The target was a YebC/PmpR family DNA-binding transcriptional regulator from Carnobacteriaceae.

Target sequence: MEIALLLEITDFQQAVVYSPQTKKDYSVELTADQAELYQSMLESIENDEDVYVHFDKENMQLTYLDSE

Starting minibinder sequence: SSRANQLLANAMLQILIAMKEPGLTVEEKGEKAYDEFIKKAGSKYAGMRNDIISLAKKYEAKGLKEAVKEGRKVVRKVLQ

All structures and effects on binding described here were computed predictions, best read as informed estimates, and none was measured.

## Variant 1: R3K+L13Q

In the binder's first helix, R3 lay against target L65, and L13 nestled among target D33, Q34, L37 and Y64. Swapping in R3K+L13Q was predicted to weaken binding, so the starting design remained the parent sequence. No reliable complex emerged. Polar glutamine may have suited the nonpolar surfaces of target L37 and Y64 poorly, although neither change was tested alone.

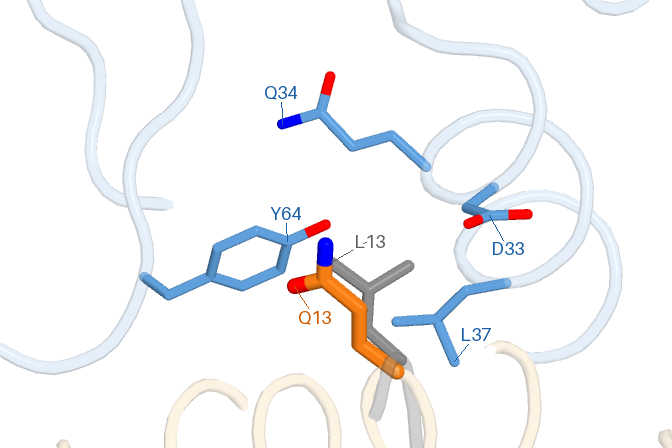
L13Q is shown with the old side chain gray, the new one orange, and target D33, Q34, L37 and Y64 blue. Each close-up shows one of several predicted models, with close polar atoms joined by dashes; some don't hold up in repeat predictions, and the text doesn't count them.

## Variant 2: N10I+V68A

Binder N10 touched target Y64 and L65, while V68, in the binder's fourth helix, rested on target M41. N10I+V68A was a large predicted regression from the parent sequence. The binder could not be placed with confidence. Shortening valine may have uncovered the target methionine, but the isoleucine could also have been responsible.

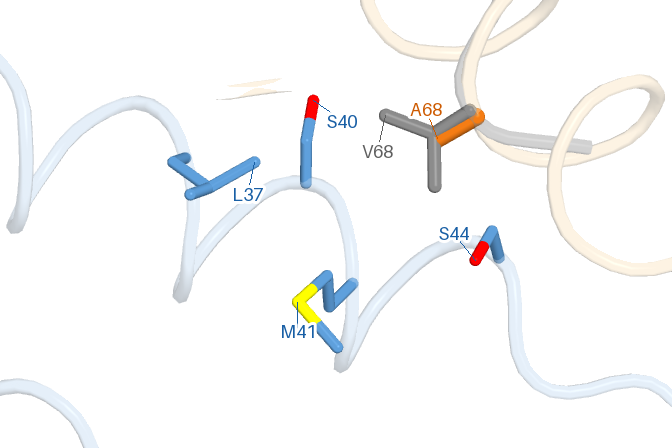
V68A is shown beside target L37, S40, M41 and S44.

## Variant 3: N10V+L13S+V68M+R72L

Binder N10, L13 and V68 were changed along with R72, which hydrogen-bonded to target S44 and the backbone of M41. The modelled interaction with the target suffered greatly. The bound arrangement was uncertain, but serine offered less nonpolar surface at position 13, and a leucine side chain could not replace arginine's hydrogen bonds.

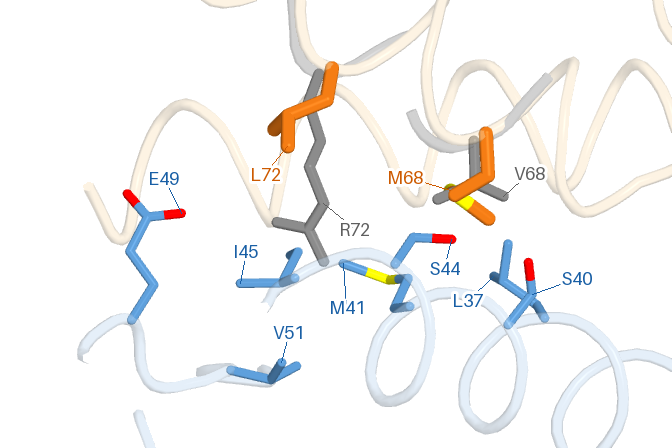
V68M and R72L are shown near target M41, S44, I45 and E49.

## Variant 4: R3M+Q6F+L64K+K69W

Binder R3 and Q6 touched target L65, with Q6 also meeting target H54. Binder L64 lay against target E36 and S40, and binder K69 against target S44. In predicted binding, these changes made the binder far inferior to the parent sequence. Without a dependable structure, the loss could not be traced to any one change.

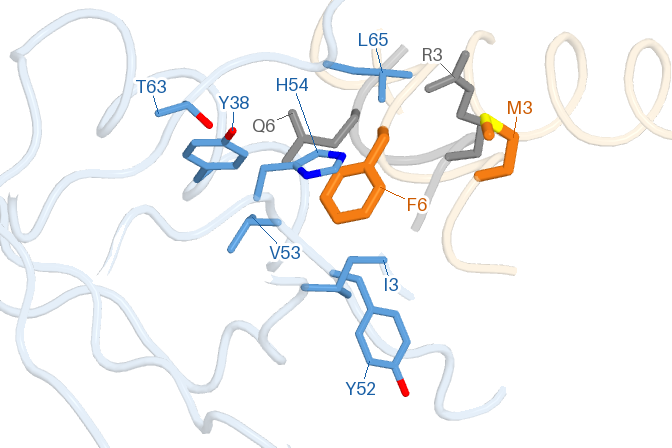
Q6F and R3M are shown near target I3, H54 and L65.

## Variant 5: R3W

Binder R3, a neighbor of target L65, was next changed alone. With R3W, the modelled complex seemed about as tightly bound, and the change was not kept. Tryptophan reached target H54 as well as L65. Binder Q6 gained a hydrogen bond to the target backbone while binder N5 lost one, so small effects may have cancelled.

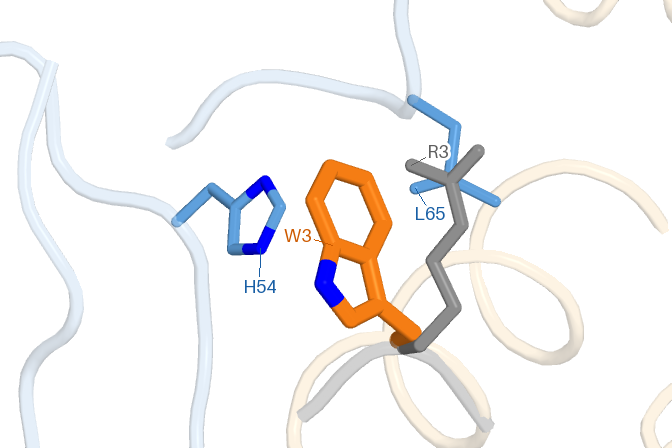
R3W is shown beside target H54 and L65.

## Variant 6: Q6E+K40Q

Binder Q6 touched target H54 and L65. K40, in the binder's second helix, lay against target Y64 and shared a backbone hydrogen bond with target S67. Q6E+K40Q was roughly neutral for predicted binding and was set aside. Binder E6 contacted target H54 and Y64, while binder Q40 had no stable partner. A new salt bridge from binder R3 to target D66 may have helped offset that loss.

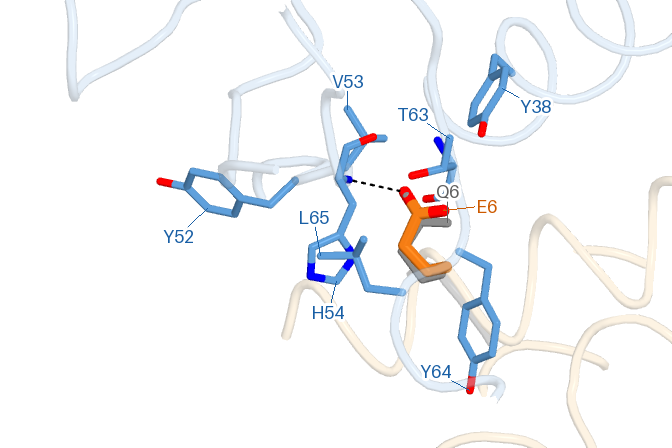
Q6E is shown near target H54, Y64 and L65.

## Variant 7: N10F+L16N

In the first helix, binder N10 touched target Y64 and L65, and binder L16 lay against target D33, E36 and L37. Swapping in N10F+L16N was predicted to strengthen binding, and this variant became the parent sequence.

Binder F10 kept the same neighbors, while N16 hydrogen-bonded to target D33 and E36, and binder R3 gained a salt bridge to target E68. An amide plausibly suited the acidic patch better than leucine, and phenylalanine may have suited the nonpolar loop residues, but their contributions were not separated.

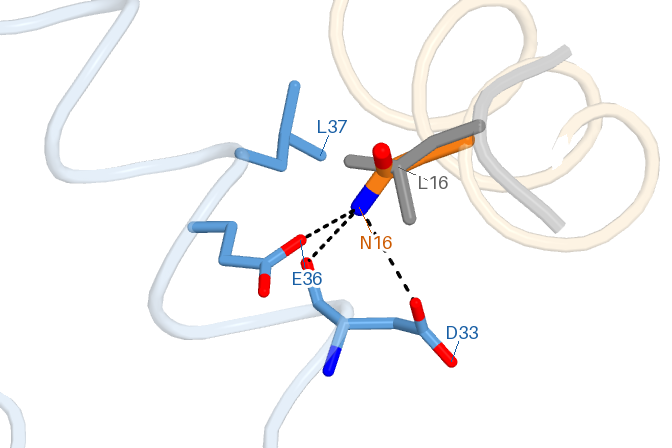
L16N is shown beside target D33, E36 and L37.

## Variant 8: S2N

Binder S2 only grazed target I3 and H54. S2N brought no clear predicted change from the parent sequence and was not retained. Asparagine settled against target I3 and hydrogen-bonded to H54, and binder R72 gained a salt bridge to target E49. These added contacts did not explain the flat outcome.

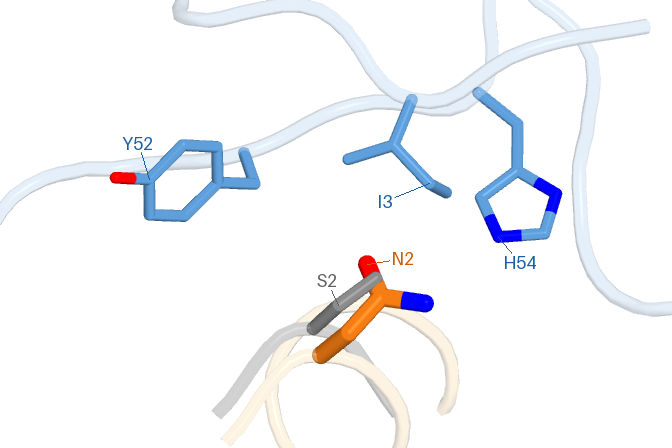
S2N is shown beside target I3, Y52 and H54.

## Variant 9: F10V

Binder F10 rested on target Y64 and L65. The computed interaction was essentially unaffected by F10V, and phenylalanine stayed. Valine scarcely reached either residue, but binder S2, R3 and N5 gained contacts, which may have compensated for the missing ring.

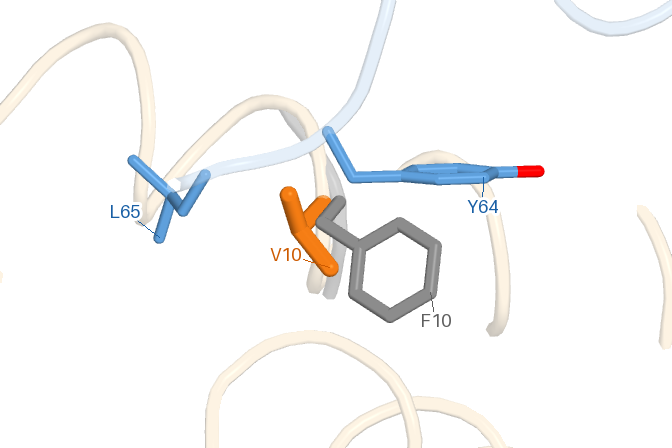
F10V is shown beside target Y64 and L65.

## Variant 10: Q6E

Binder Q6 now hydrogen-bonded to target H54 and touched Y64. In terms of predicted binding, Q6E made the binder superior to the parent sequence, and it was carried forward. Glutamate kept the bond to target H54, lay against L65 and hydrogen-bonded to its backbone. That attachment may have outweighed the lost salt bridge between binder R3 and target E68. It had been absent in variant 6, where the same change sat in a different sequence.

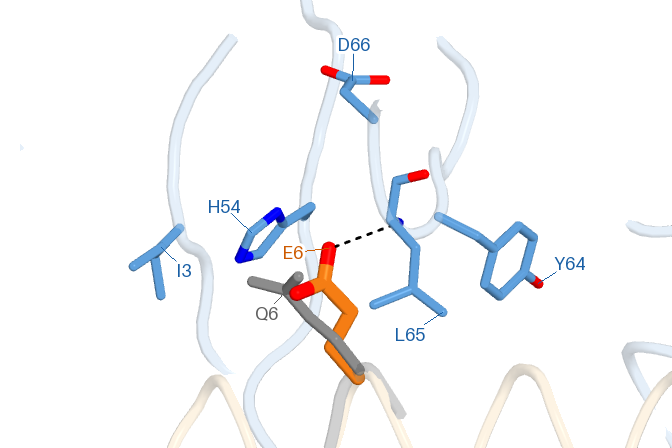
Q6E is shown near target H54, Y64, L65 and D66.

## Variant 11: E6Y+R72Y

Binder E6 hydrogen-bonded to target H54 and L65, and binder R72 to target M41 and S44. With E6Y+R72Y, the modelled complex seemed much more loosely bound. Binder Y6 spread across target I3, Y52, V53, H54 and L65, and binder Y72 touched target I45. Neither tyrosine kept the old hydrogen bonds, suggesting that aromatic bulk was a poor substitute for them.

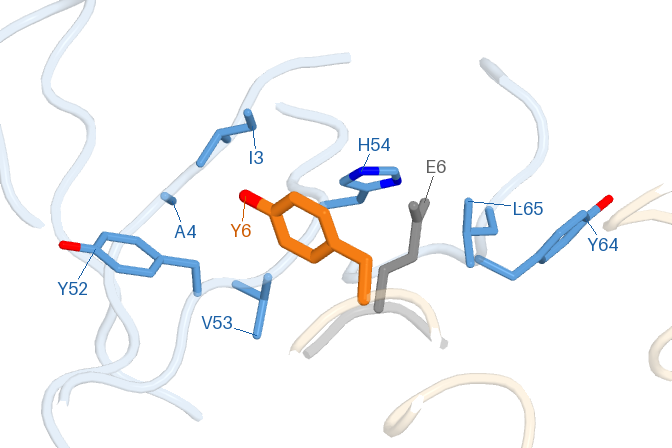
E6Y is shown near target I3, Y52, V53, H54 and L65.

## Variant 12: E6I+F10L+N16Y+K65T

Binder E6 and F10 met the target around H54, Y64 and L65, binder N16 bonded to target D33 and E36, and binder K65 touched target E43. Changing all four was strongly unfavorable for predicted binding. No trustworthy arrangement was found, though disrupted hydrogen bonding at positions 6 and 16 was a plausible cause.

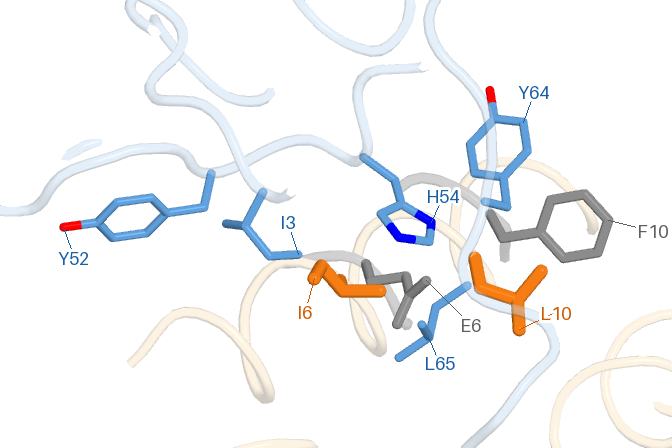
E6I and F10L are shown near target H54, Y64 and L65.

## Variant 13: N5G+K20G+L64G+R72K

Binder N5 touched target M41, and binder K20 formed salt bridges with target D33 and E36. Binder L64 and R72 met the target helix at E36, S40, M41 and S44. Swapping in these changes was expected to leave a much weaker binder. Its position on the target was unresolved. The glycines removed side chains and may also have destabilized the binder's helices, obscuring any effect of R72K.

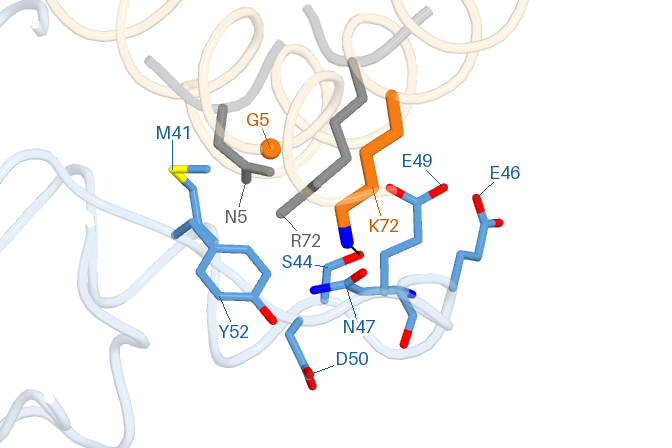
R72K and N5G are shown near target M41, S44, E49 and Y52.

## Variant 14: A9E

The small binder residue A9 sat among target Y38, M41 and Y64. A9E was a predicted regression from the parent sequence. Glutamate hydrogen-bonded to target Y38 and H54, but binder S2, L8 and L13 lost contact with target I3, M41 and Y64, respectively. Accommodating a larger, charged group probably cost more than the new bonds returned.

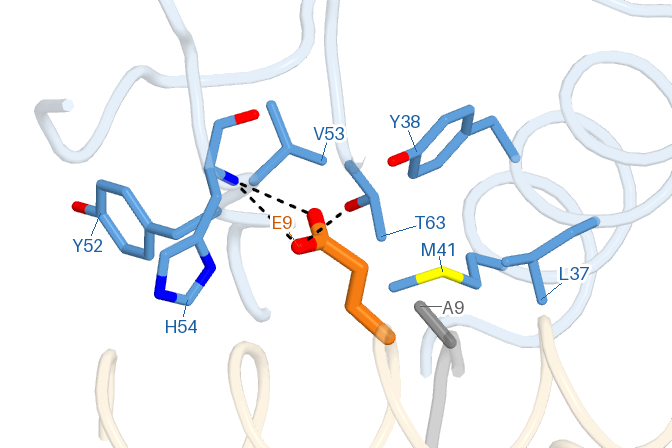
A9E is shown near target Y38, M41, V53 and H54.

## Variant 15: S2N+R3L+E6Q+R72K

Binder S2 touched target I3, and binder R3 brushed target L65. Binder E6 hydrogen-bonded to target H54 and L65, and binder R72 to target M41 and S44. The predicted interaction benefited greatly from these changes, and the variant became the parent sequence.

Binder N2 added a hydrogen bond to target H54, while binder L3 remained peripheral and Q6 preserved the contacts of glutamate, suggesting that a charge was unnecessary there. Binder K72 hydrogen-bonded to target S44 and took over the salt bridge to target E49 from binder R76. No single change could be credited, and S2N alone had been neutral in an earlier parent sequence.

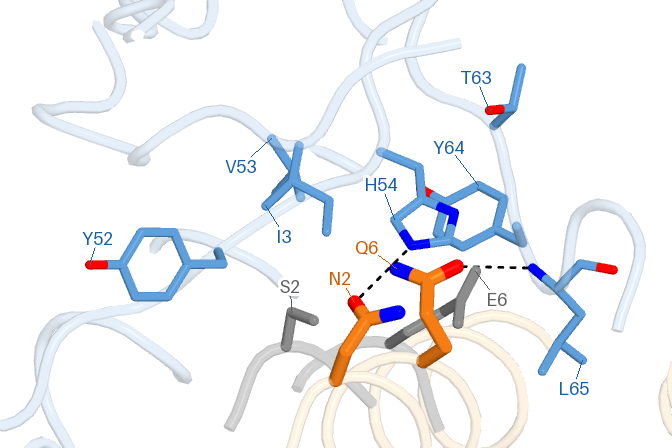
E6Q and S2N are shown near target I3, H54 and L65.

## Variant 16: F10V

Binder F10 still lay against target Y64 and L65. In predicted binding, F10V made the binder far inferior to the parent sequence. Valine retained only target Y64, which binder A9 no longer touched. The hydrogen bonds from binder N2 to target H54 and from binder Q6 to target L65 also disappeared. The ring, dispensable in variant 9, may now have positioned the helix for these contacts.

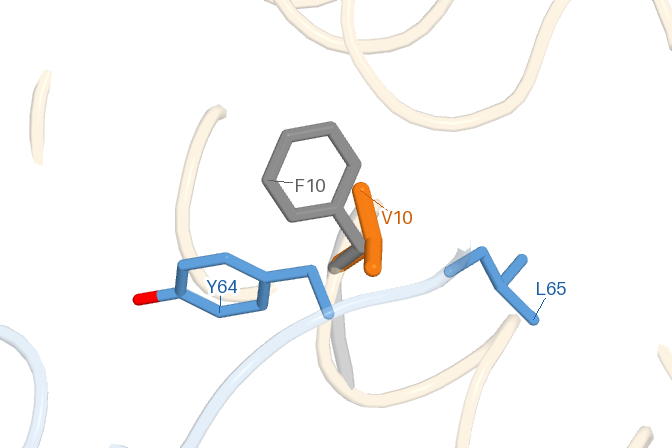
F10V is shown with target Y64 and L65.

## Variant 17: L7M+I17H+K40M+L64R

Binder L7 touched target L65, and binder I17 touched target D33. Binder K40 lay on target Y64 and L65, and binder L64 on target E36 and S40. With all four changed, the modelled complex seemed far more loosely bound. Its geometry was too uncertain to show why, though replacing nonpolar I17 and L64 with polar residues may have disturbed the fit.

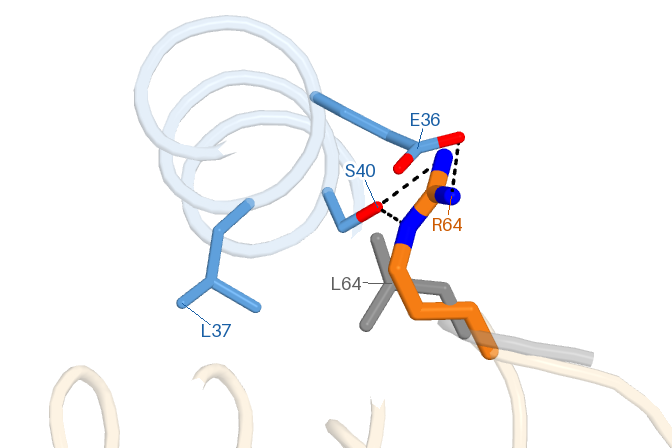
L64R is shown beside target E36, L37 and S40.

## Variant 18: N5L+L13T

Binder N5 made only glancing contact with target Y52, whereas binder L13 sat among target D33, Q34, L37 and Y64. N5L+L13T was highly unfavorable for computed binding, and no convincing complex formed. As in variants 1 and 3, a polar replacement for L13 accompanied a loss, suggesting a need for leucine's nonpolar bulk, although it was never changed alone.

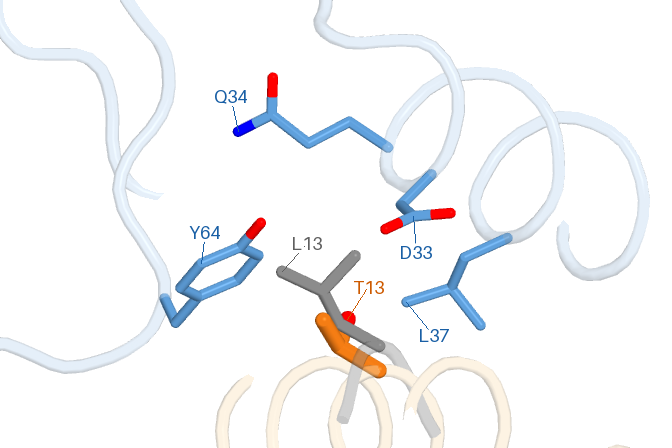
L13T is shown beside target D33, Q34, L37 and Y64.

## Variant 19: K65E+K69L

In the fourth helix, binder K65 touched target E43 and S44, and binder K69 touched target S44. Swapping in K65E+K69L was predicted to leave a much weaker binder. Leucine preserved the contact with target S44, but glutamate brought a negative charge close to target E43, and binder N2 lost its hydrogen bond to target H54. Charge repulsion was a likely contributor, though it was not isolated.

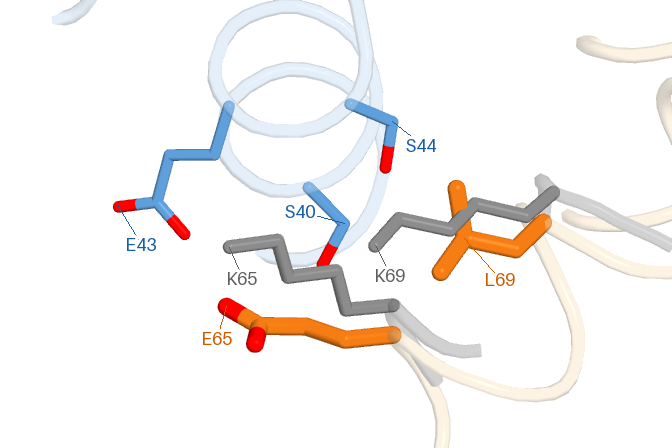
K65E and K69L are shown beside target S40, E43 and S44.

## The resulting design

Variant 15 was the best design overall, with predicted binding far better than at the start. It carried S2N+R3L+N10F+L16N+R72K, position 6 having returned to glutamine.

Final sequence: SNLANQLLAFAMLQINIAMKEPGLTVEEKGEKAYDEFIKKAGSKYAGMRNDIISLAKKYEAKGLKEAVKEGKKVVRKVLQ

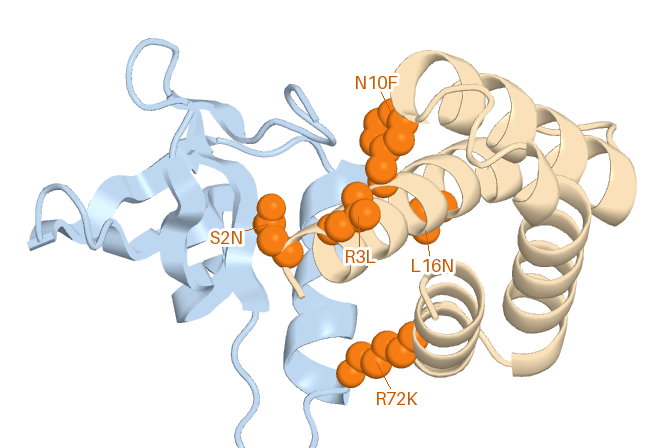
The final complex is shown with the target pale blue, the binder pale orange, and side chains that differ from the start as orange spheres.

The predictions favored a nonpolar center on the binder: a small A9 against target M41 and Y64, an aromatic F10 against target Y64 and L65, and L13 against target L37 and Y64. Binder L7, I17, K40, L64 and V68 supplied surrounding contacts, although their individual importance was untested.

Around this center, the predictions favored matched polar groups. Binder N2 and Q6 hydrogen-bonded to target H54, with Q6 also reaching the backbone of target L65. Binder N16 and K20 complemented the acidic target residues D33 and E36, while binder K65 and K72 placed positive charges near target E43 and E49.

The predictions disfavored glutamate at binder position 9, as well as combinations containing a polar residue at 13, an acid at 65, large nonpolar or aromatic residues at 6 or 72, or several glycines in the helices. They also disfavored shrinking F10 to valine once the final hydrogen bonds were in place.